# Minibinder recognition of a BPL/LPL catalytic domain-containing protein

The target was a BPL/LPL catalytic domain-containing protein from unclassified Theionarchaea.

Target sequence: MKIRHFQEVTSTNEVAKQYLEDGTVIVAEIQTRGRGRHTRTWHSPRGGLWCSLVIRHDPAPVLNLAVALAVSRAFEKFGLKTQLKWPNDVLVGDRKICGILSETEGDFMIIGVGVNLNNKDFPEEIAGTSFITETGAEIDKMQFLEKVVDAFNSVREQDFLDEYRKYSSTIGSRVMIKNGREITGTAVDVDEKGRLILKLENGKEMKIYSGEVLRLHQL

Starting binder sequence: MSLERVKKEMIEAYKEFIEDMGPDFNDADKIELALNSLYDYYLQYALSEEKEELKELFAKLMAKYNKNREKLTTEEVYEILKKVFS

Modelled complex:
């Protein structure tokens, strides 16, 4: 692991494009234009962990699930239980504590990871939380990062999807998927490419590549 | 992911997506769900220097679709997709 630390950047994913070496981690104290999906921004004030993992790898979106699981393992080592919301979110209850966004540059995946740790400020429209909000304690961000990287290196070398399924808040739920249009069904699995398997009311199963997931009815 | 790989995979994935949904959906729902989902996915993983070209190809596809929005079959859109992404 080779860490490059910055005080303030536009986005760690953008900075990472200048440091394309396998095993590099870009860390910033603040992002001014943190990247979310669909041109959204990721609020990145001082106190959180804003980083990008640089990996020489063919594009493999399933690695987003591996990073999410690694973040969940790291939180468990600090006494906080989390759940995984397909495709890119880590939750405490129904509140988002981590978001993940991958990009491809040359022979590299750049996996952006935003983790709310010691920050307390969240945009009103986002149901967010942080380690300090949930526990009342500060956390050493660099120790947390080390746990994430160690877990990710272990997880990516294994068939991690069984473990992912155990922590998923999405699998087993009736959901609506939004991507311009809406479709409902039961989320029954994820496959080896990281796609969500949705069972429709007519009994057919389809592979969902992307979209916003909304849990319907509690069981 | 190179643009040539993106083109090939989107064409094949569109066909599979339509087949997996089955007969209980109208064609407009199938088409728009497939195209929006696949575009969102492949744009994320396309090489940075080729993303603008992919955006242009998708805009061409949607311009052709929107001329007859909700009147085209899944098969007609498949042919348009293959032609635009050729």
């Amino acid at each position: 692991m080779k860490i490059r630390h910055f005080q303030e950047v536009t986005s760690t994913n953008e900075v990472a494009k200048q440091y394309l070496e396998d095993g590099t981690v870009i860390v910033a104290e603040i992002q001014t234009r943190g990247r979310g999906r669909h041109t959204r921004t990721w609020h990145s004030p001082r106190g959180g962990l804003w980083c990008s993992l640089v990996i020489r790898h063919d594009p493999a979106p399933v690695l987003n699930l591996a990073v999410a699981l690694a973040v969940s393992r790291a939180f468990e080592k600090f006494g906080l239980k989390t759940q995984l919301k397909w495709p890119n979110d880590v939750l405490v209850g129904d509140r988002k504590i981590c978001g993940i966004l991958s990009e491809t540059e040359g022979d590299f995946m750049i996996i952006g990871v935003g983790v709310n740790l010691n920050n307390k400020d969240f945009p009103e429209e986002i149901a967010g939380t942080s380690f300090i909000t949930e526990t009342g304690a500060e956390i050493d961000k660099m120790q947390f990062l080390e746990k994430v990287v160690d877990a990710f290196n272990s997880v990516r070398e294994q068939d991690f999807l069984d473990e992912y399924r155990k922590y998923s808040s999405t699998i087993g739920s009736r959901v609506m998927i939004k991507n311009g249009r809406e479709i409902t069904g039961t989320a029954v699995d994820v496959d080896e490419k990281g796609r969500l398997i949705l069972k429709l009311e007519n009994g057919k199963e389809m592979k969902i590549y992307s979209g916003e997931v909304l849990r319907l009815h509690q069981l | 992911m190179s643009l040539e790989r993106v083109k090939k995979e989107m064409i094949e994935a569109y066909k599979e997506f339509i087949e997996d949904m089955g007969p209980d959906f109208n064609d407009a729902d199938k088409i728009e769900l497939a195209l929006n989902s696949l575009y969102d996915y492949y744009l994320q993983y396309a090489l940075s220097e080729e993303k603008e070209e992919l955006k242009e190809l998708f805009a061409k596809l949607m311009a052709k679709y929107n001329k007859n929005r909700e009147k085209l079959t899944t098969e007609e859109v498949y042919e348009i997709l293959k032609k635009v992404f050729s």

All structures and outcomes described here were computational predictions, untested by experiment.

## 1. L33W

With L33W, the binder was predicted to hold the target far more loosely. In helix 2, leucine had rested against target R181 and I183. Tryptophan also reached I177, K178, N179, M206 and I208, but binder M1, D40 and L47 lost contacts elsewhere. The bulky indole may have shifted the binder's seating. The starting design remained the current lead.

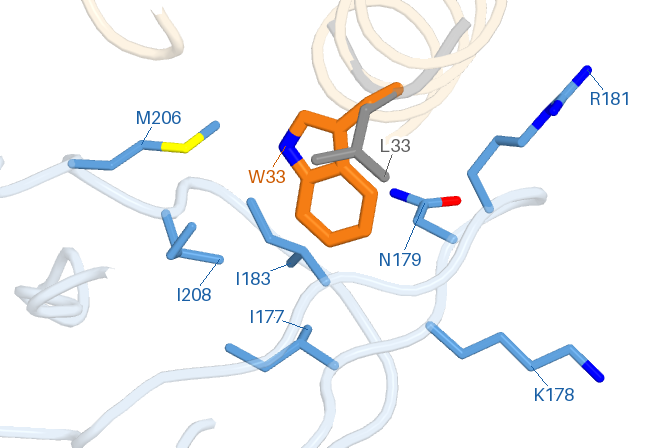
L33W, with the old side chain gray, the new one orange, and target residues including I177, R181 and I183 blue. The close-ups each come from a single predicted structure, whose polar contacts are dashed; the text follows the consensus of the predictions, so the two can differ.

## 2. Y41I

Put simply, Y41I made the binder stick much less tightly in the prediction. The helix 2 tyrosine had lain against target P61 and Y209, a span that a short, branched isoleucine probably could not cover. The variant could not be placed reliably, leaving this explanation tentative. Y41 stayed.

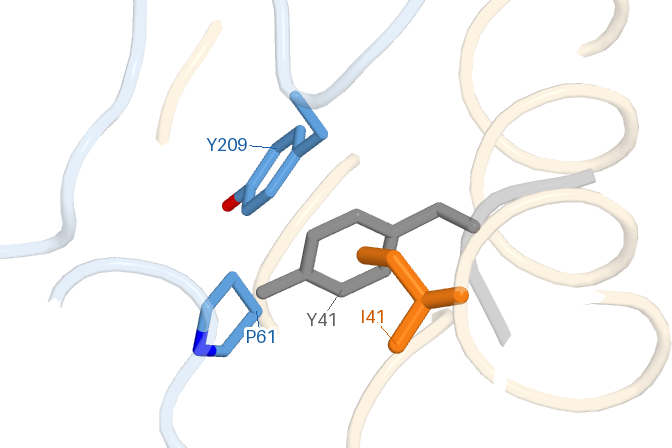
Y41I with target P61 and Y209.

## 3. S37N+Y45E

The call for S37N+Y45E was that predicted binding stayed flat. In helix 2, N37 hydrogen-bonded to the backbone of target Y209 and S210, where serine had bonded only to S210. E45 bonded to target T104 but gave up tyrosine's contacts with P61, S102 and N64. Gains and losses may have cancelled, and neither substitution was kept.

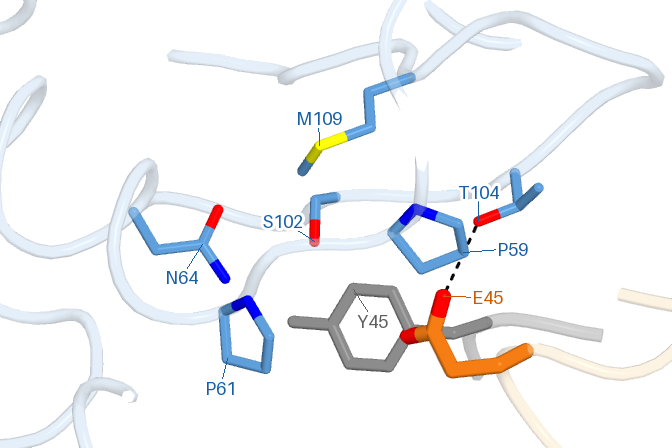
Y45E with target residues including P61, N64, S102 and T104.

## 4. L33F+S48P

L33F+S48P yielded a binder predicted to match the current lead. F33 retained target R181 and I183 and added I177 and M206. In helix 3, P48 lost serine's hydrogen bond to target E105 and only grazed the surface. Position 33 apparently accommodated a ring smaller than tryptophan's, although the pairing obscured individual effects. Neither was retained.

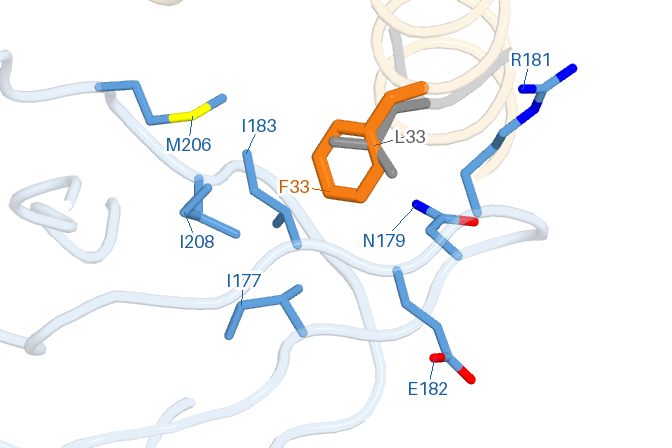
L33F with target residues including I177, R181, I183 and M206.

## 5. M21I+E70W

For M21I+E70W, the predicted outcome was a large loss of affinity. I21, in helix 1, kept target M206 and added I183, while W70, in helix 3, forfeited glutamate's salt bridge to target R181. Binder F25 and L47 also lost contacts. Either the missing charge or isoleucine's branching could have contributed; both substitutions were discarded.

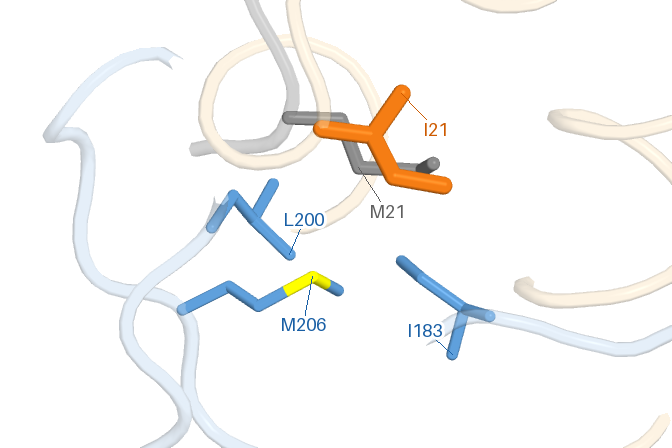
M21I with target I183, L200 and M206.

## 6. L38I+Y45F

Computed against the current lead, L38I+Y45F was positive for binding. In helix 2, I38 met target Y209 as leucine had. F45 lost the hydrogen bond to target N64, kept P61, S102 and T104, and added P59 and M109. Binder S37 and Y41 gained hydrogen bonds to the backbone of target Y209 and K193, respectively.

A ring without a hydroxyl plausibly suited the nonpolar proline and methionine surface, but neither substitution was tested alone. The pair became the current lead.

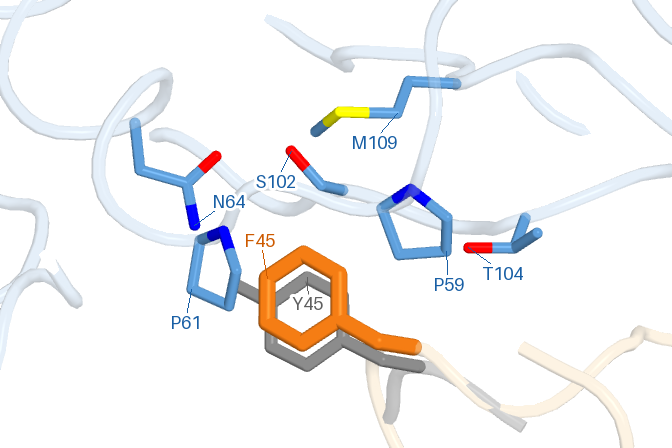
Y45F with target residues including P59, P61, N64 and M109.

## 7. K60E

With K60E, the binder was expected to bind as before. Neither residue at this helix 3 position touched the target consistently, which probably explained why reversing the charge mattered so little. K60 stayed.

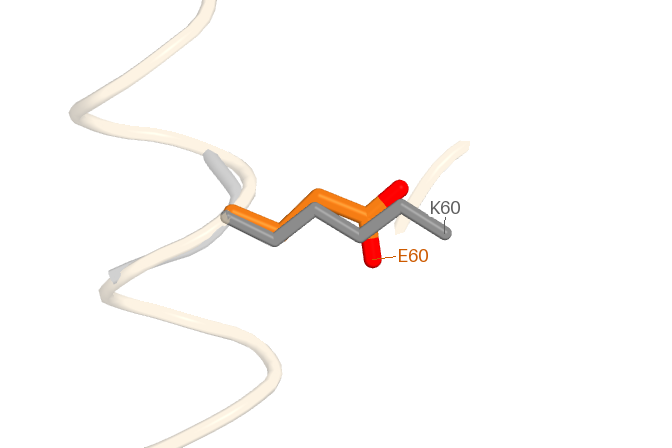
K60E, with no target residue close enough to draw.

## 8. I18V

In short, I18V left the modelled grip on the target about the same. This helix 1 position had no lasting target contact before or after, and removing a methylene group was apparently tolerated. I18 stayed.

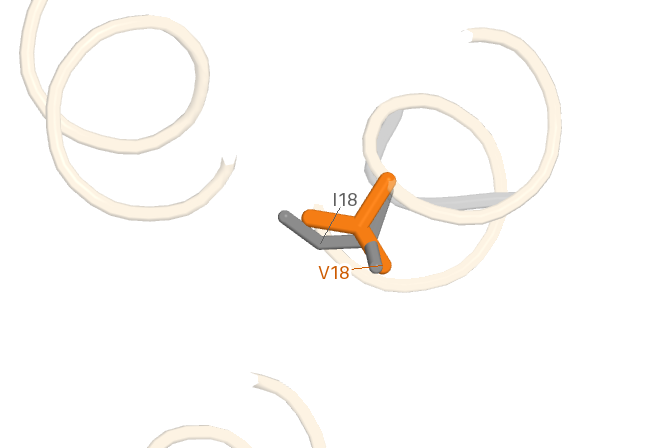
I18V, with no target residue near enough to show.

## 9. D24S+N36H

The call for D24S+N36H was that predicted binding went down. Loop residue S24 preserved aspartate's hydrogen bond to target N202. In helix 2, H36 touched target N179 and G180 but lost asparagine's bond to the N179 backbone, and binder D40 let go of S210. These polar losses offered a likely explanation, though S24 could not be excluded. Both were dropped.

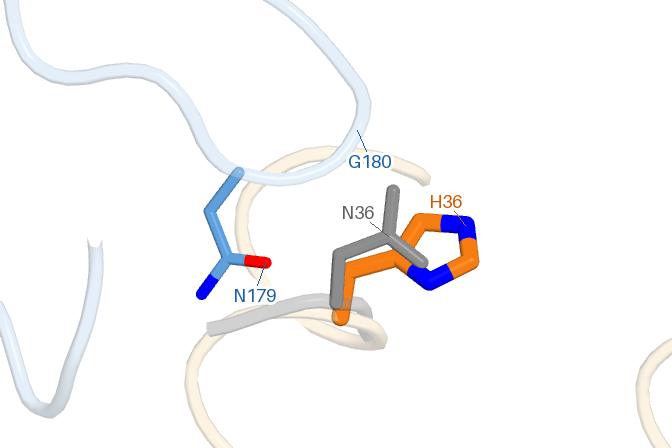
N36H with target N179 and G180.

## 10. S37A

S37A yielded a far looser binder in the model. Serine's hydroxyl had bonded to the backbone of target Y209 and S210; alanine kept only its own backbone bond to S210. Binder I38 and Y42 also lost Y209, and Y41 lost K193. The hydroxyl apparently helped hold this stretch of helix 2 in place. S37 stayed.

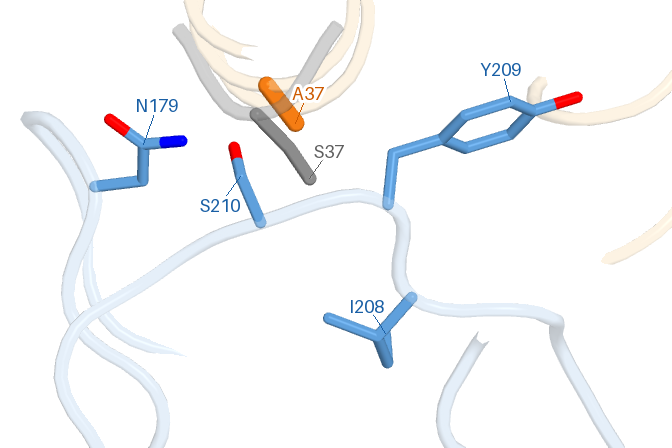
S37A with target residues including Y209 and S210.

## 11. L33E+R69Y

For L33E+R69Y, the prediction was essentially no change in affinity. E33 gave up leucine's contact with target R181, kept I183, touched M206 and hydrogen-bonded to the N179 backbone. In helix 3, Y69 replaced a positive charge near R181 with a hydrogen bond and close contact. Relief of repulsion may have offset a cost of placing glutamate beside nonpolar residues. Neither was adopted.

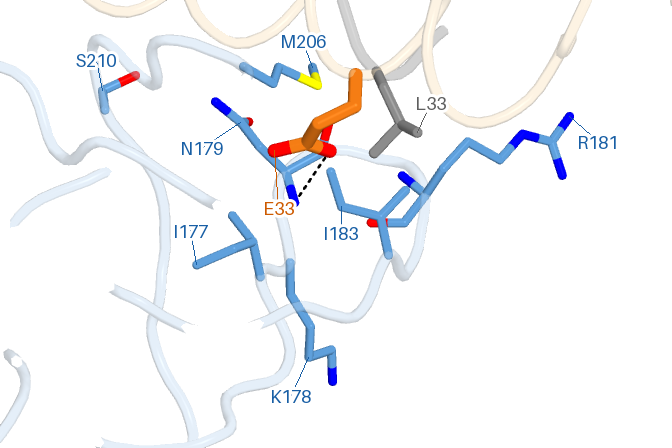
L33E with target residues including N179, I183 and M206.

## 12. A46H

Computed against the current lead, A46H was strongly negative for binding. Both residues, in the loop after helix 2, only brushed target T104, so direct contacts did not explain the result. Binder M1 lost P59 and D40 lost S210, suggesting that the larger side chain disturbed the binder's fit. A46 stayed.

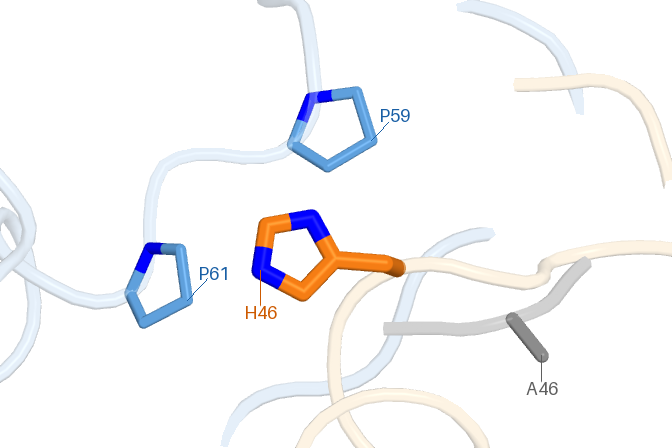
A46H with target P59 and P61.

## 13. S37N

With S37N alone, predicted binding remained much as before. Asparagine preserved the hydrogen bonds to the backbone of target Y209 and S210 and lay against Y209. Given the result with alanine, a small hydrogen-bonding side chain seemed to be the requirement. Elsewhere, binder R5, E16 and D20 gained contacts while F17, D20 and D24 lost others. Serine was retained.

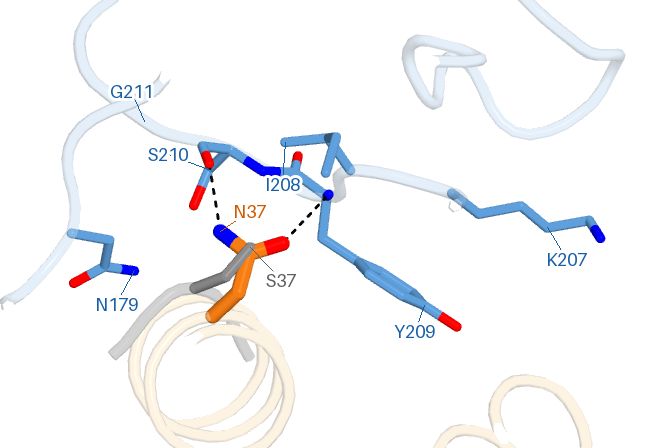
S37N with target residues including I208, Y209 and S210.

## 14. D20F

Put simply, D20F left the binder sticking about as tightly in the prediction. Aspartate, in helix 1, had touched target M206. Phenylalanine lay against K207 and bonded to K204 through its backbone, while binder M21 exchanged M206 for K204. This region seemed to permit alternative arrangements of similar value. D20 stayed.

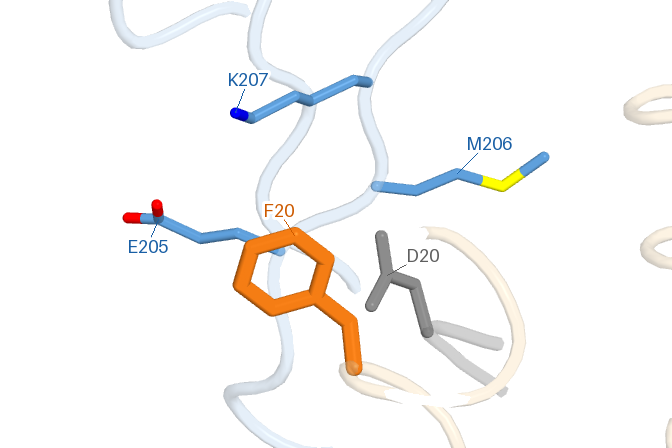
D20F with target E205, M206 and K207.

## 15. A13E

The call for A13E was a steep fall in predicted binding. In helix 1, alanine had sat against target Y209. Glutamate kept that contact and added a hydrogen bond, but binder S37 and I38 lost Y209, and Y41 lost K193. The longer, charged side chain probably disrupted the cluster around this tyrosine. A13 stayed.

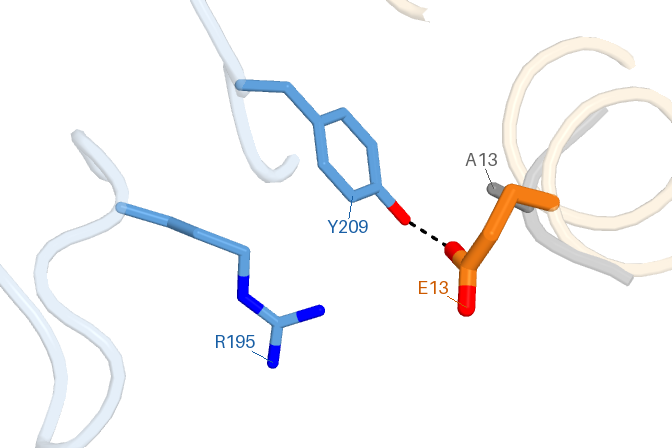
A13E with target R195 and Y209.

## 16. S48K

S48K yielded a binder predicted to be much looser. Serine had hydrogen-bonded to target E105 and the T104 backbone. Lysine instead formed salt bridges with D58 and D107, while binder Y41, Q44 and L47 lost contacts. Proline had been tolerated in an earlier pair, so lysine's length and pull toward other partners probably mattered more than losing the E105 bond. S48 stayed.

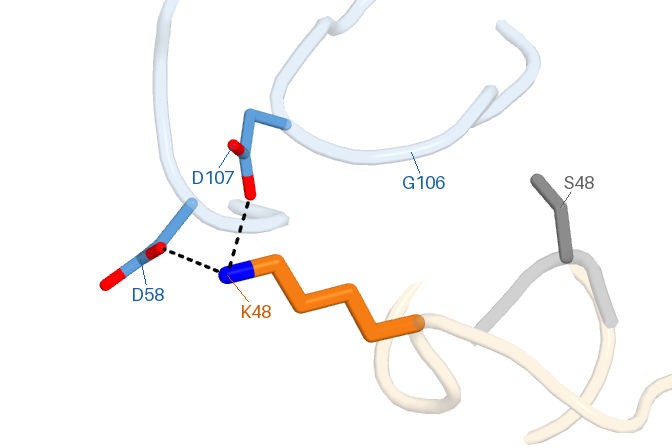
S48K, with the old binder overlaid on the new pose, beside target D58, G106 and D107.

## 17. A34Q

For A34Q, the predicted outcome was a gain of affinity. Alanine, in helix 2, had made no persistent target contact. Glutamine reached target M206 and hydrogen-bonded to the K207 backbone.

Elsewhere, binder R5 paired with target D58, and E16 and D20 engaged K207, while F17 lost Y209, D20 lost M206 and D24 lost N202. The same shifts had accompanied S37N without benefit, pointing to glutamine's own contacts as the likelier cause. This variant became the current lead.

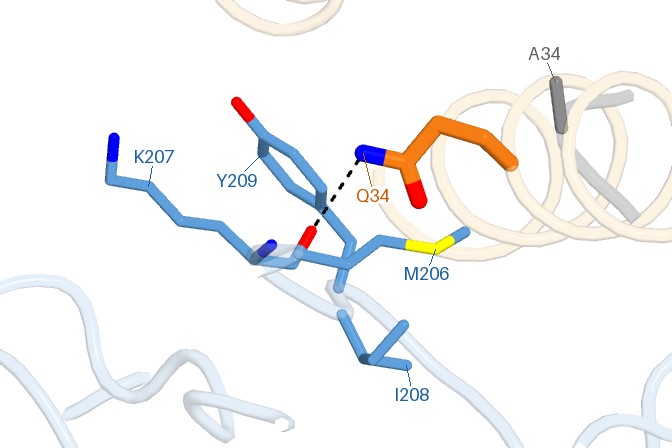
A34Q with target M206, K207, I208 and Y209.

## 18. E16N+I38V

Computed against the current lead, E16N+I38V was flat for binding. In helix 1, N16 lost glutamate's salt bridges to target R195 and K207, while V38 maintained contact with Y209. The bridges apparently contributed little, unless valine compensated for them. Neither substitution was carried forward.

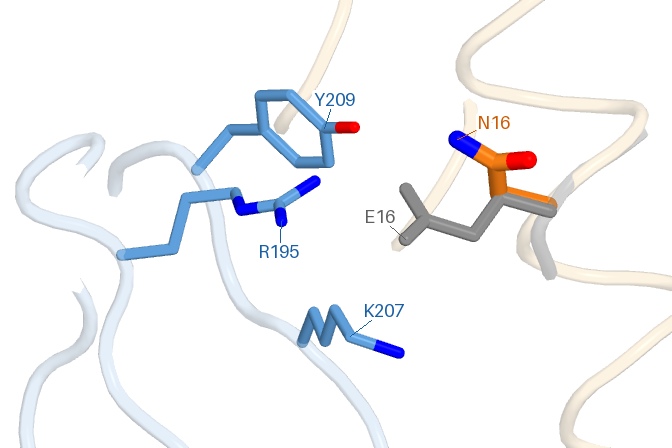
E16N with target R195, K207 and Y209.

## The final design

The best design carried A34Q+L38I+Y45F. It was predicted to bind far more tightly than the starting design, and its interface was modelled with confidence.

Final binder sequence: MSLERVKKEMIEAYKEFIEDMGPDFNDADKIELQLNSIYDYYLQFALSEEKEELKELFAKLMAKYNKNREKLTTEEVYEILKKVFS

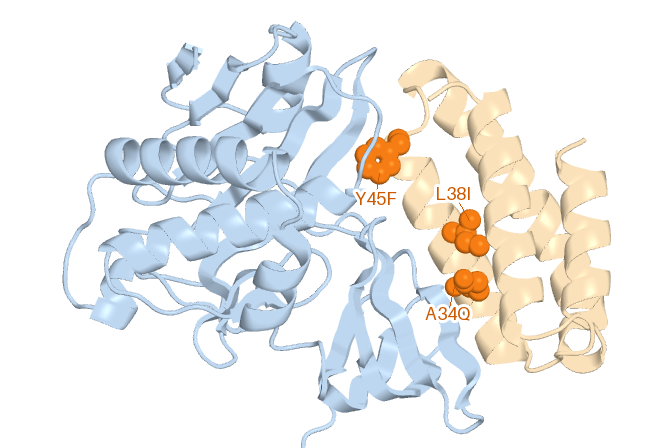
The final complex, with the target pale blue, the binder pale orange and the substituted side chains as orange spheres.

## What the target wanted from a binder

The predictions favored an interface carried by binder helix 2, with helix 1 alongside. Around target Y209, they favored alanine at binder position 13, serine or asparagine at 37, an aliphatic residue at 38 and tyrosine at 41. Phenylalanine at 45, against target P59 and P61, was favored in combination with I38.

Hydrogen bonds to the target backbone were a recurring preference: binder Q34 to K207, S37 to Y209 and S210, and, less certainly, N36 to N179. Leucine sufficed at binder position 33, and small residues suited 46 and 48. Positions 16, 18, 20 and 60 tolerated the changes tried.

The predictions argued against removing the polar group at 37 or the ring at 41, against enlargements such as A13E, L33W, A46H and S48K, and against the pairs M21I+E70W and D24S+N36H. New contacts offered no predicted benefit when they displaced the interactions that appeared to seat the binder.